The target was an ADF-H (actin-depolymerizing factor homology) domain-containing protein from the hard ticks, Ixodidae, and the sequence used may represent just one domain. Its site spanned helices, strands and neighbouring loops, and the binder was a nanobody of 121 residues.

Target sequence: MSSGVTVSNEAKTVYEEVKKDKKYRYIIYHIKDERVIDVETTAERSATYADFLEQLQNYKNECRYCVFDFPCLHPR

Starting nanobody: QVQLQESGGGLVQAGGSLRLSCAASRSLSGLASVNWYRQPPGMQRELVATIMGDGGTDYADSVKGRFTISRDRARNTVYLQMNSLKPEDTGVYYCNAIILDEALDLFVIYWGQGTQVTVSS

This is the structural model for those sequences.
Amino acid sequence: MSSGVTVSNEAKTVYEEVKKDKKYRYIIYHIKDERVIDVETTAERSATYADFLEQLQNYKNECRYCVFDFPCLHPR
Amino acid sequence: QVQLQESGGGLVQAGGSLRLSCAASRSLSGLASVNWYRQPPGMQRELVATIMGDGGTDYADSVKGRFTISRDRARNTVYLQMNSLKPEDTGVYYCNAIILDEALDLFVIYWGQGTQVTVSS
């Protein structure tokens, strides 16, 4: 069953850079034209979950997708 | 897809209490966290409280000891109990949930519409 949302090539590439290459701690994606997931923000390996939650302050009223590789899902 | 609905806001005198609710349209399997933010008049939105999928909690320094976040799994609802309210607590309160979408292997960030809290002196 196909979803109504697709993922851009850049979004796929940076996803692998989190999961395999351990280059980024997290990536925040936006939804372009309500159908395409595309890269908005990347963060370095030093970022914490608390840093991630603080970043979300800038995205009110908008749904977003993310991928992250946190060693502990604790805010601090 | 998940819809979040905040409720419980209103006008209350300083020193009073309110309990906010964030009701999810379905169970929150794969939950990373539910978070409360607030936006005071003319200011940027700020993080207030977090409850993790495993139950761990954290609070902004400005609300520690006065606010308590909790989760009722059976009702798919997260609460923010706000005691000893101050005029500085005035603002629009938003809940947000970060939930794994297993089909996409991505977390999705959902926001509610917000509920107004006004604390008068």

Residues are numbered sequentially along each chain, not by an antibody scheme. All structures were predicted by computer, and all outcomes came from scoring their interfaces, not from measurement.

At the start, the nanobody's CDR3 loop paired backbone to backbone with target strand residues Arg64 and Cys66. CDR1, CDR2 and the framework met the target helix bearing Tyr49, Leu53 and Gln57. Each trial mutated the working design, the best nanobody found up to that point.

## Trial 1: Positions 56, 107 and 110

The first trial changed glycine 56 to tyrosine in CDR2, and phenylalanine 107 to tyrosine and tyrosine 110 to glutamine in CDR3. Gly56 had no stable contact, Phe107 paired with the target's Cys66 backbone and lay against Phe68, and Tyr110 grazed target Cys63.

The variant was superior by the score and became the working design. Tyr56 reached the target's His74 and Pro75, Tyr107 kept the old contacts, and Gln110 settled against Cys63. Binder Asp54 also gained a hydrogen bond to His74. No single mutation could be credited.

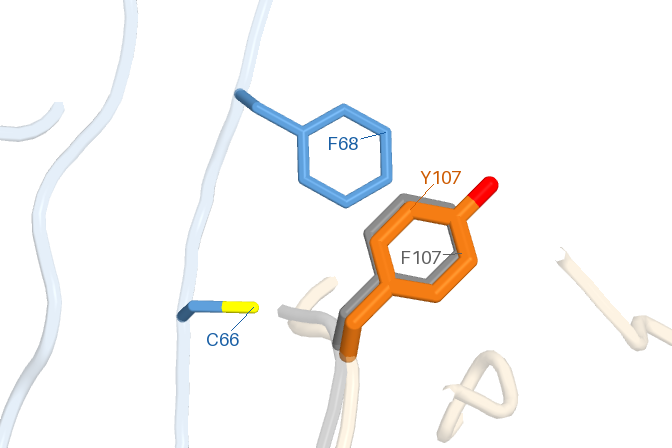
Phenylalanine 107 to tyrosine beside target Cys66 and Phe68, with the old side chain gray, the new one orange and target residues blue. Here and below, any dashes link polar atoms that lie close in one sampled model; only those that persist from model to model count as bonds in the text.

## Trial 2: Positions 58, 98 and 108

Aspartate 58 to tyrosine in CDR2 was combined with isoleucine 98 to tryptophan and valine 108 to glutamine in CDR3. The original residues touched the target's Pro75, Phe52 and Tyr65, respectively.

Predicted binding was much weaker, and the set was discarded. Tyr58 only brushed Pro75, Gln108 added Cys63, and Trp98 spread across target Tyr49, Phe52, Leu53, Leu56 and Phe68. Meanwhile, binder Ser33 and Asn35 lost their hold on the helix. The bulky indole may have displaced them, although it was not tested alone.

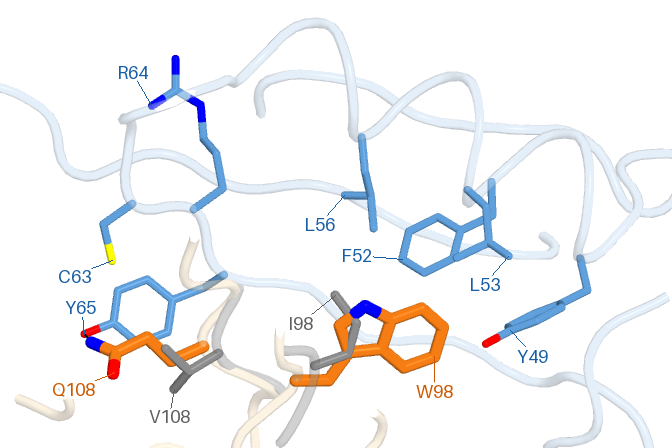
Isoleucine 98 to tryptophan and valine 108 to glutamine, near target Tyr49, Phe52, Leu53 and Tyr65.

## Trial 3: Position 56

The mutation tyrosine 56 to glycine removed the ring lying against the target's His74 and Pro75.

The score hardly moved, and Tyr56 stayed. Glycine made no lasting contact, and the bond from binder Asp54 to His74 disappeared, suggesting that these interactions contributed little in this design.

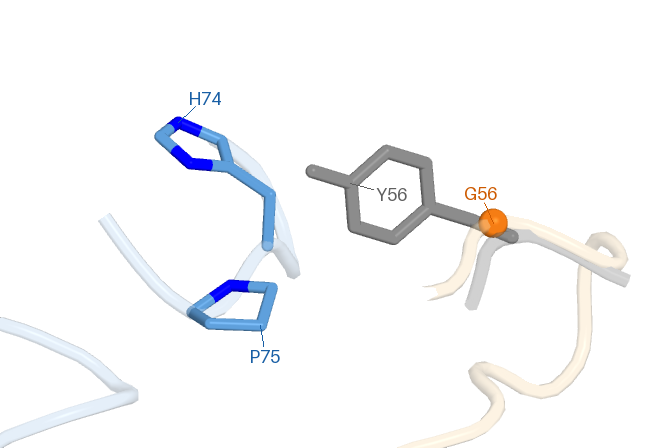
Tyrosine 56 to glycine, with target His74 and Pro75.

## Trial 4: Position 106

In CDR3, leucine 106 to alanine shortened a side chain nestled among the target's Tyr15, Tyr29 and Tyr65.

This was expected to hurt, so leucine was retained. Alanine merely skimmed target Cys66 and Val67. Its methyl group was probably too short to fill the aromatic pocket.

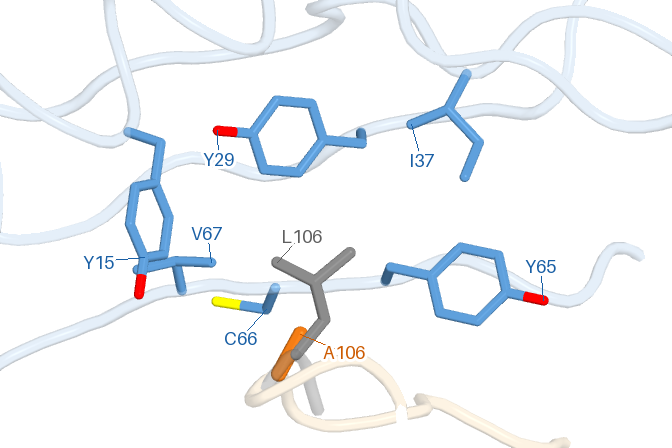
Leucine 106 to alanine, among target Tyr15, Tyr29 and Tyr65.

## Trial 5: Position 32

Alanine 32 to isoleucine enlarged a CDR1 residue that made only glancing contact with target Tyr49, Phe68 and Leu73.

Predicted binding was essentially unchanged, and Ala32 remained. Isoleucine fitted more closely against those residues, but binder Met52 lost contact with target His74, perhaps offsetting the gain.

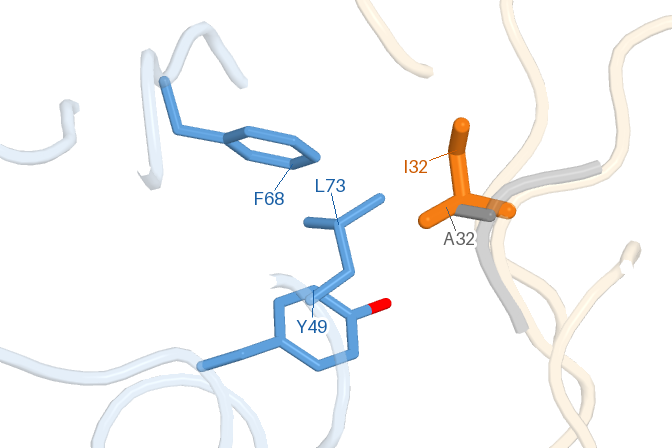
Alanine 32 to isoleucine, facing target Tyr49, Phe68 and Leu73.

## Trial 6: Position 107

Tyrosine 107 to phenylalanine removed the hydroxyl from a residue that hydrogen-bonded through its backbone to target Cys66 and rested against Phe68.

The two designs were comparable by the score, and Tyr107 stayed. Phenylalanine preserved both interactions, so the hydroxyl appeared dispensable.

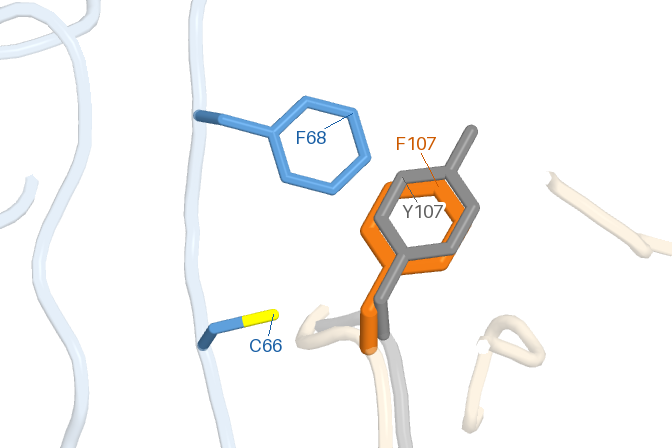
Tyrosine 107 to phenylalanine, with target Cys66 and Phe68.

## Trial 7: Position 52

The CDR2 mutation methionine 52 to phenylalanine replaced a flexible side chain touching the target's Tyr49, Leu73, His74 and Pro75.

Predicted binding was stronger, and the mutation entered the working design. The ring gave up Pro75 but kept the other partners. A flat, less flexible side chain plausibly suited this partly aromatic surface better, even without new partners.

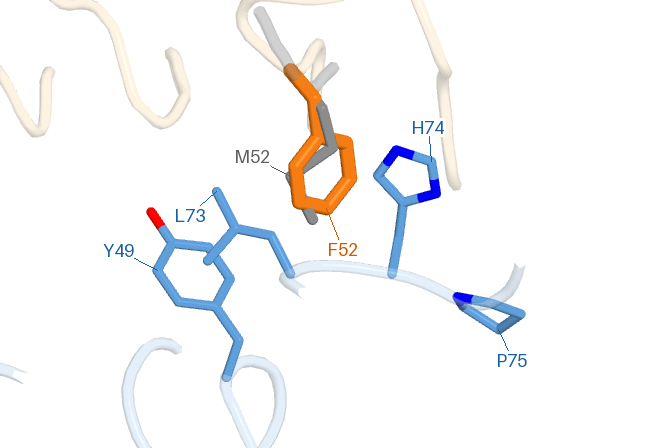
Methionine 52 to phenylalanine, against target Tyr49, Leu73, His74 and Pro75.

## Trial 8: Position 105

Aspartate 105 to glutamate lengthened a CDR3 side chain that lay against target Tyr15 and hydrogen-bonded to it.

This was expected neither to help nor to hurt, and Asp105 was kept. Glutamate lost the bond and scarcely reached Tyr15. The bond may have been worth little, as is common where water competes for polar groups.

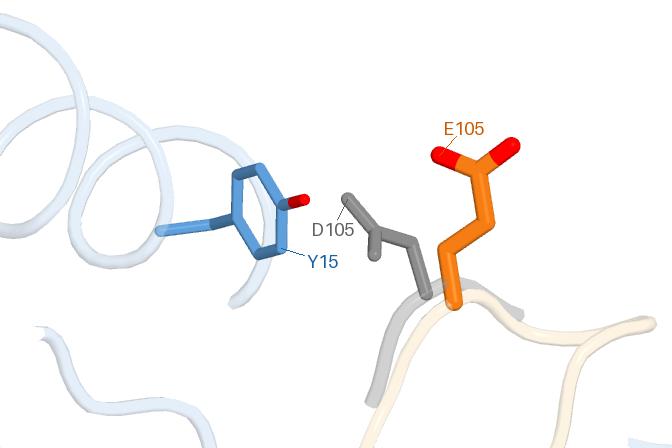
Aspartate 105 to glutamate, beside target Tyr15.

## Trial 9: Position 109

Isoleucine 109 to aspartate altered a CDR3 residue that contacted the target's Phe52, Leu56, Arg64 and Cys66, and paired with the Arg64 backbone.

The variant was inferior by the score and was dropped. Aspartate preserved the pairing and added a hydrogen bond to that backbone, but lost Phe52 and Cys66. Framework bonds to target Gln57 also disappeared. A polar group probably could not replace the hydrophobic packing between helix and strand.

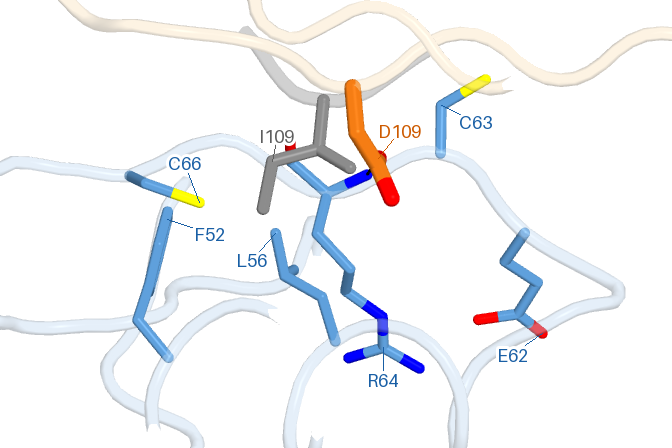
Isoleucine 109 to aspartate, near target Phe52, Leu56, Arg64 and Cys66.

## Trial 10: Positions 35, 107 and 108

Asparagine 35 to tryptophan in CDR1 accompanied tyrosine 107 to valine and valine 108 to tryptophan. On the target, Asn35 touched Leu53, Tyr107 engaged Cys66 and Phe68, and Val108 met Tyr65.

The combination was far inferior by the score and was set aside. The complex could not be modelled reliably, leaving no contacts to interpret. Crowding by the tryptophans or loss of the ring at 107 were possible causes.

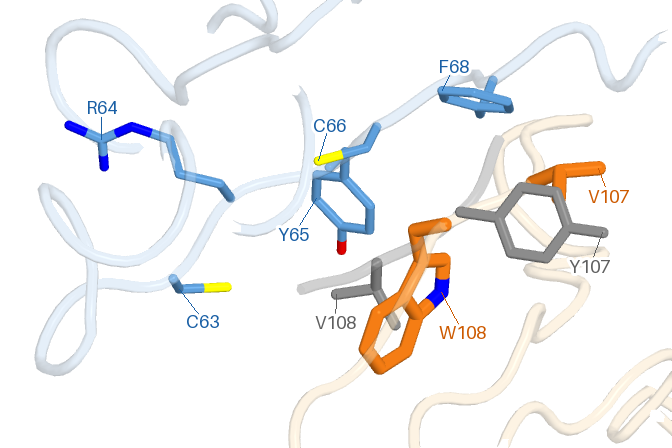
Tyrosine 107 to valine and valine 108 to tryptophan, with target Tyr65, Cys66 and Phe68.

## Trial 11: Positions 32, 56 and 110

This trial joined alanine 32 to isoleucine, tyrosine 56 to glycine and glutamine 110 to tyrosine. Ala32 lightly touched the target's Tyr49, Phe68 and Leu73, Tyr56 met His74, and Gln110 met Cys63.

Together they were expected to hurt greatly, and none was adopted. Ile32 engaged only Tyr49, Gly56 lost His74, and Tyr110 still touched Cys63. The first two mutations had each been neutral before the binder acquired Phe52, so Tyr110, the changed surroundings or the combination could have been responsible. The contacts did not explain so large a loss.

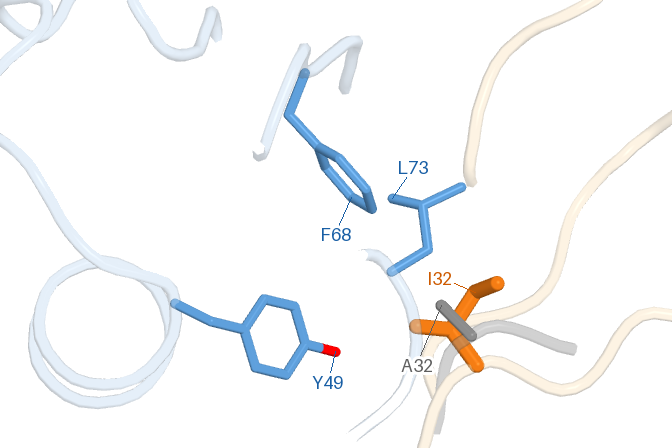
Alanine 32 to isoleucine, with target Tyr49, Phe68 and Leu73.

## Trial 12: Position 108

Valine 108 to phenylalanine enlarged the side chain resting against target Tyr65.

Predicted binding stayed about level, and valine remained. The ring kept Tyr65 and reached Cys63, while binder Gln110 lost Cys63. The position apparently had room for bulk, but one contact may simply have replaced another.

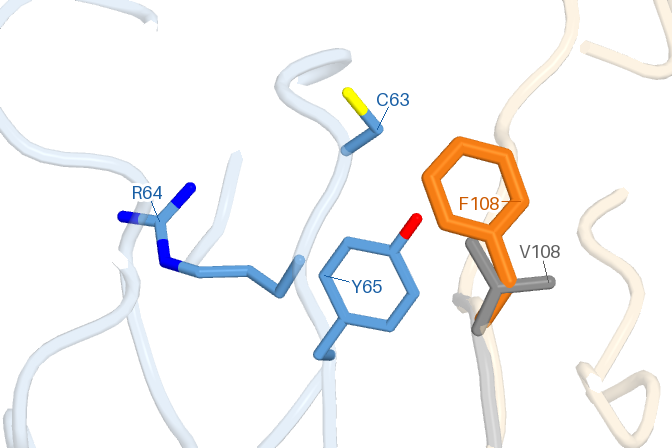
Valine 108 to phenylalanine, beside target Cys63, Arg64 and Tyr65.

## Trial 13: Position 106

Leucine 106 to tryptophan changed the residue in the pocket lined by target Tyr15, Tyr29 and Tyr65.

The mutation was expected to help and was carried into the working design. Tryptophan gave up Tyr15, kept Tyr29 and Tyr65, and extended to target Ala11 and Ile31. The predicted order of alanine, then leucine, then tryptophan suggested a roomy pocket that rewarded fuller hydrophobic occupancy.

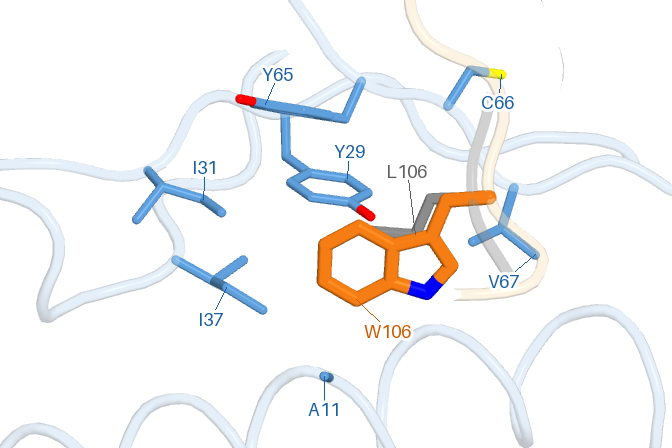
Leucine 106 to tryptophan, among target Ala11, Tyr29, Ile31 and Tyr65.

## Trial 14: Position 52

Phenylalanine 52 to aspartate replaced the binder ring that covered target Tyr49, Leu73 and His74.

Predicted binding became much weaker, so phenylalanine stayed. Aspartate hydrogen-bonded to His74 but left Tyr49 and Leu73, and binder Asp54 lost its own His74 contacts. The patch seemed to need nonpolar cover, which methionine and phenylalanine had both supplied.

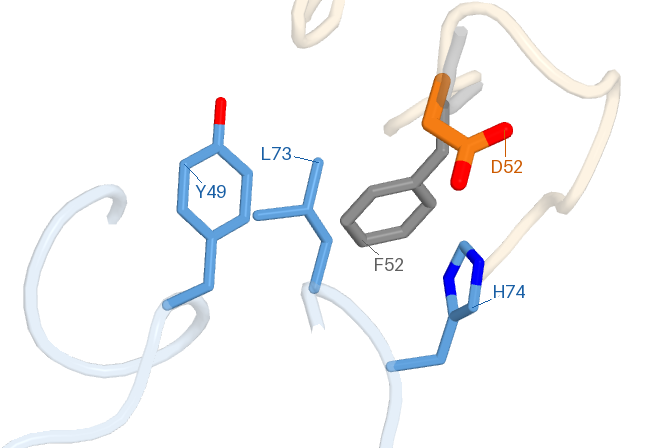
Phenylalanine 52 to aspartate, facing target Tyr49, Leu73 and His74.

## Trial 15: Positions 56, 98 and 110

Tyrosine 56 to tryptophan, isoleucine 98 to proline and glutamine 110 to asparagine were made together. The original residues contacted the target's His74, Phe52 and Cys63, respectively.

By the score, the variant was greatly inferior, and it was not kept. Trp56 added target Arg76 and Asn110 retained Cys63, but Pro98 only grazed target Tyr49 and Phe52. Proline may have distorted the base of CDR3, though its effect was not isolated.

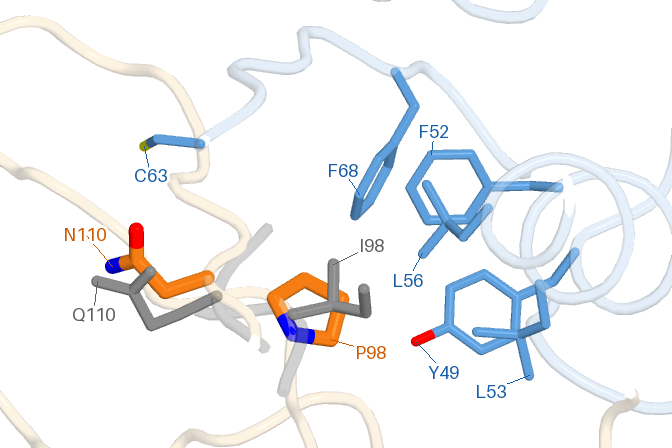
Isoleucine 98 to proline and glutamine 110 to asparagine, with target Tyr49, Phe52 and Cys63.

## Trial 16: Position 33

In CDR1, serine 33 to proline replaced a residue that sat against target Tyr49 and hydrogen-bonded to it.

This was expected to hurt severely, and serine was retained. No dependable binding arrangement emerged. Proline lacks both the hydroxyl and a backbone amide hydrogen, so it may have removed the bond, disturbed the local fold, or both.

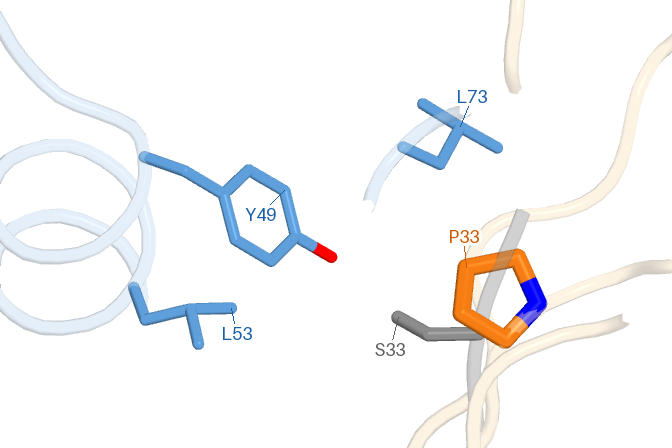
Serine 33 to proline, near target Tyr49, Leu53 and Leu73.

## Trial 17: Position 108

Valine 108 to aspartate introduced a charge where the binder leaned against target Tyr65.

The result was weaker predicted binding, and valine stayed. Aspartate still touched Tyr65, so lost contact was not the explanation. Since valine and phenylalanine had performed alike, the likely cost was partly removing a carboxylate from water.

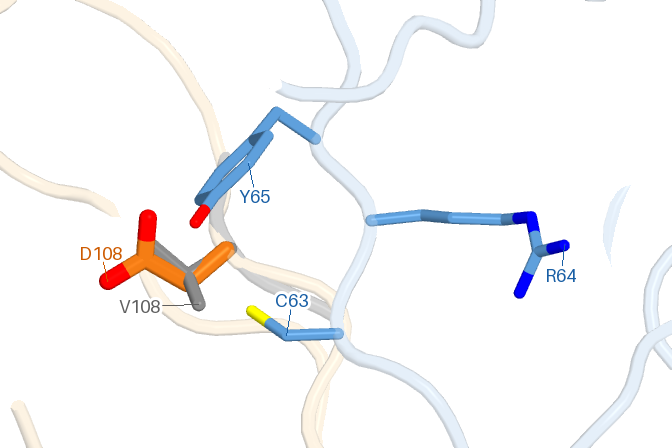
Valine 108 to aspartate, beside target Cys63, Arg64 and Tyr65.

## Trial 18: Positions 56, 106 and 107

Tyrosine 56 to glycine, tryptophan 106 to leucine and tyrosine 107 to phenylalanine restored starting residues. On the target, Tyr56 touched His74, Trp106 reached Ala11, Tyr29, Ile31 and Tyr65, and Tyr107 engaged Cys66 and Phe68.

The variant proved inferior by the score, leaving the working design intact. Gly56 hardly met His74, Phe107 kept its contacts, and Leu106 regained Tyr15 but lost Ala11 and Ile31. The earlier single mutations pointed to position 106 as the likeliest cause.

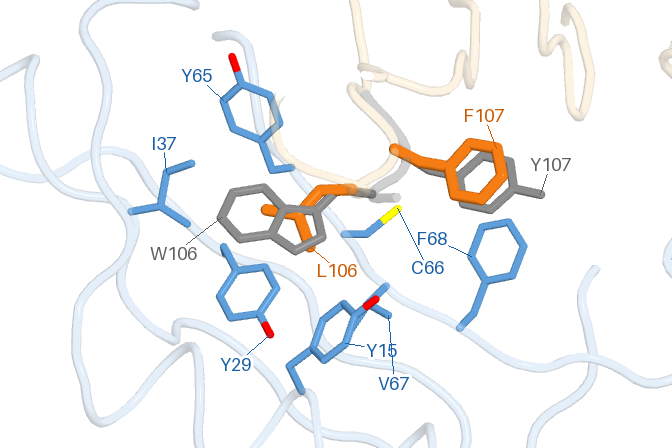
Tryptophan 106 to leucine and tyrosine 107 to phenylalanine, with target Tyr15, Tyr29, Tyr65, Cys66 and Phe68.

## Trial 19: Position 109

Isoleucine 109 to glutamine changed the residue contacting target Phe52, Leu56 and Arg64 and pairing with the Arg64 backbone.

Predicted binding was far weaker, and isoleucine was kept. Glutamine maintained the pairing, touched Cys66 and hydrogen-bonded to the target's Glu62 backbone, but lost Phe52. As with aspartate, an added hydrogen bond apparently could not repay the loss of hydrophobic packing.

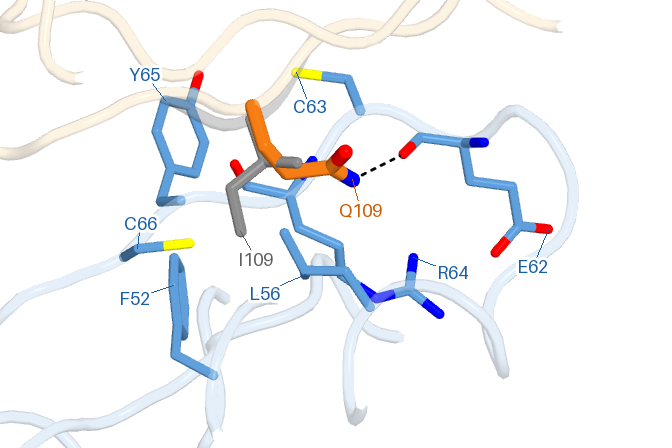
Isoleucine 109 to glutamine, near target Phe52, Leu56, Glu62 and Arg64.

## The resulting design

The best design came from trial 13 and carried Phe52, Tyr56, Trp106, Tyr107 and Gln110. It was far superior to the starting nanobody by the score, and its interface was predicted with confidence.

Final nanobody: QVQLQESGGGLVQAGGSLRLSCAASRSLSGLASVNWYRQPPGMQRELVATIFGDGYTDYADSVKGRFTISRDRARNTVYLQMNSLKPEDTGVYYCNAIILDEALDWYVIQWGQGTQVTVSS

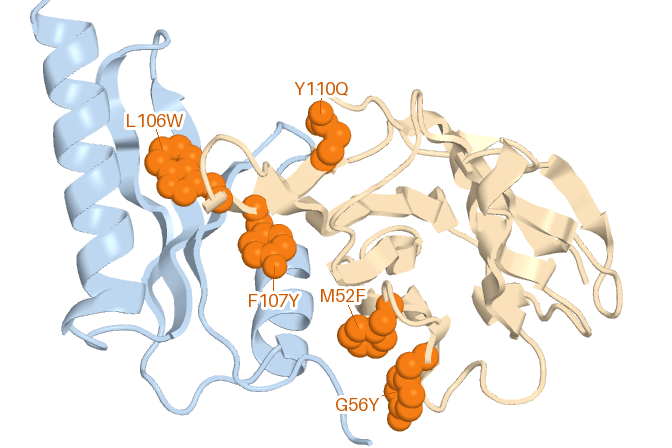
The final complex, with the target pale blue, the binder pale orange and side chains differing from the start as orange spheres.

The predictions favored hydrophobic side chains at binder positions 52, 106 and 109, with CDR3 paired to the backbone of target Arg64 and Cys66. Phenylalanine at 52 covered the target's Tyr49, Leu73 and His74. Tryptophan at 106 filled the pocket of Ala11, Tyr29, Ile31 and Tyr65, and isoleucine at 109 met target Phe52 and Leu56.

Elsewhere on the binder, position 107 accepted tyrosine or phenylalanine, 108 valine or phenylalanine, and 105 either acidic residue. The predictions also supported keeping Ser33 and, less certainly, Ile98 and Gln110, which were replaced only in combinations. They disfavored aspartate at 52, 108 or 109, glutamine at 109, alanine at 106 and proline at 33. Above all, they argued against trading hydrophobic packing for an extra hydrogen bond.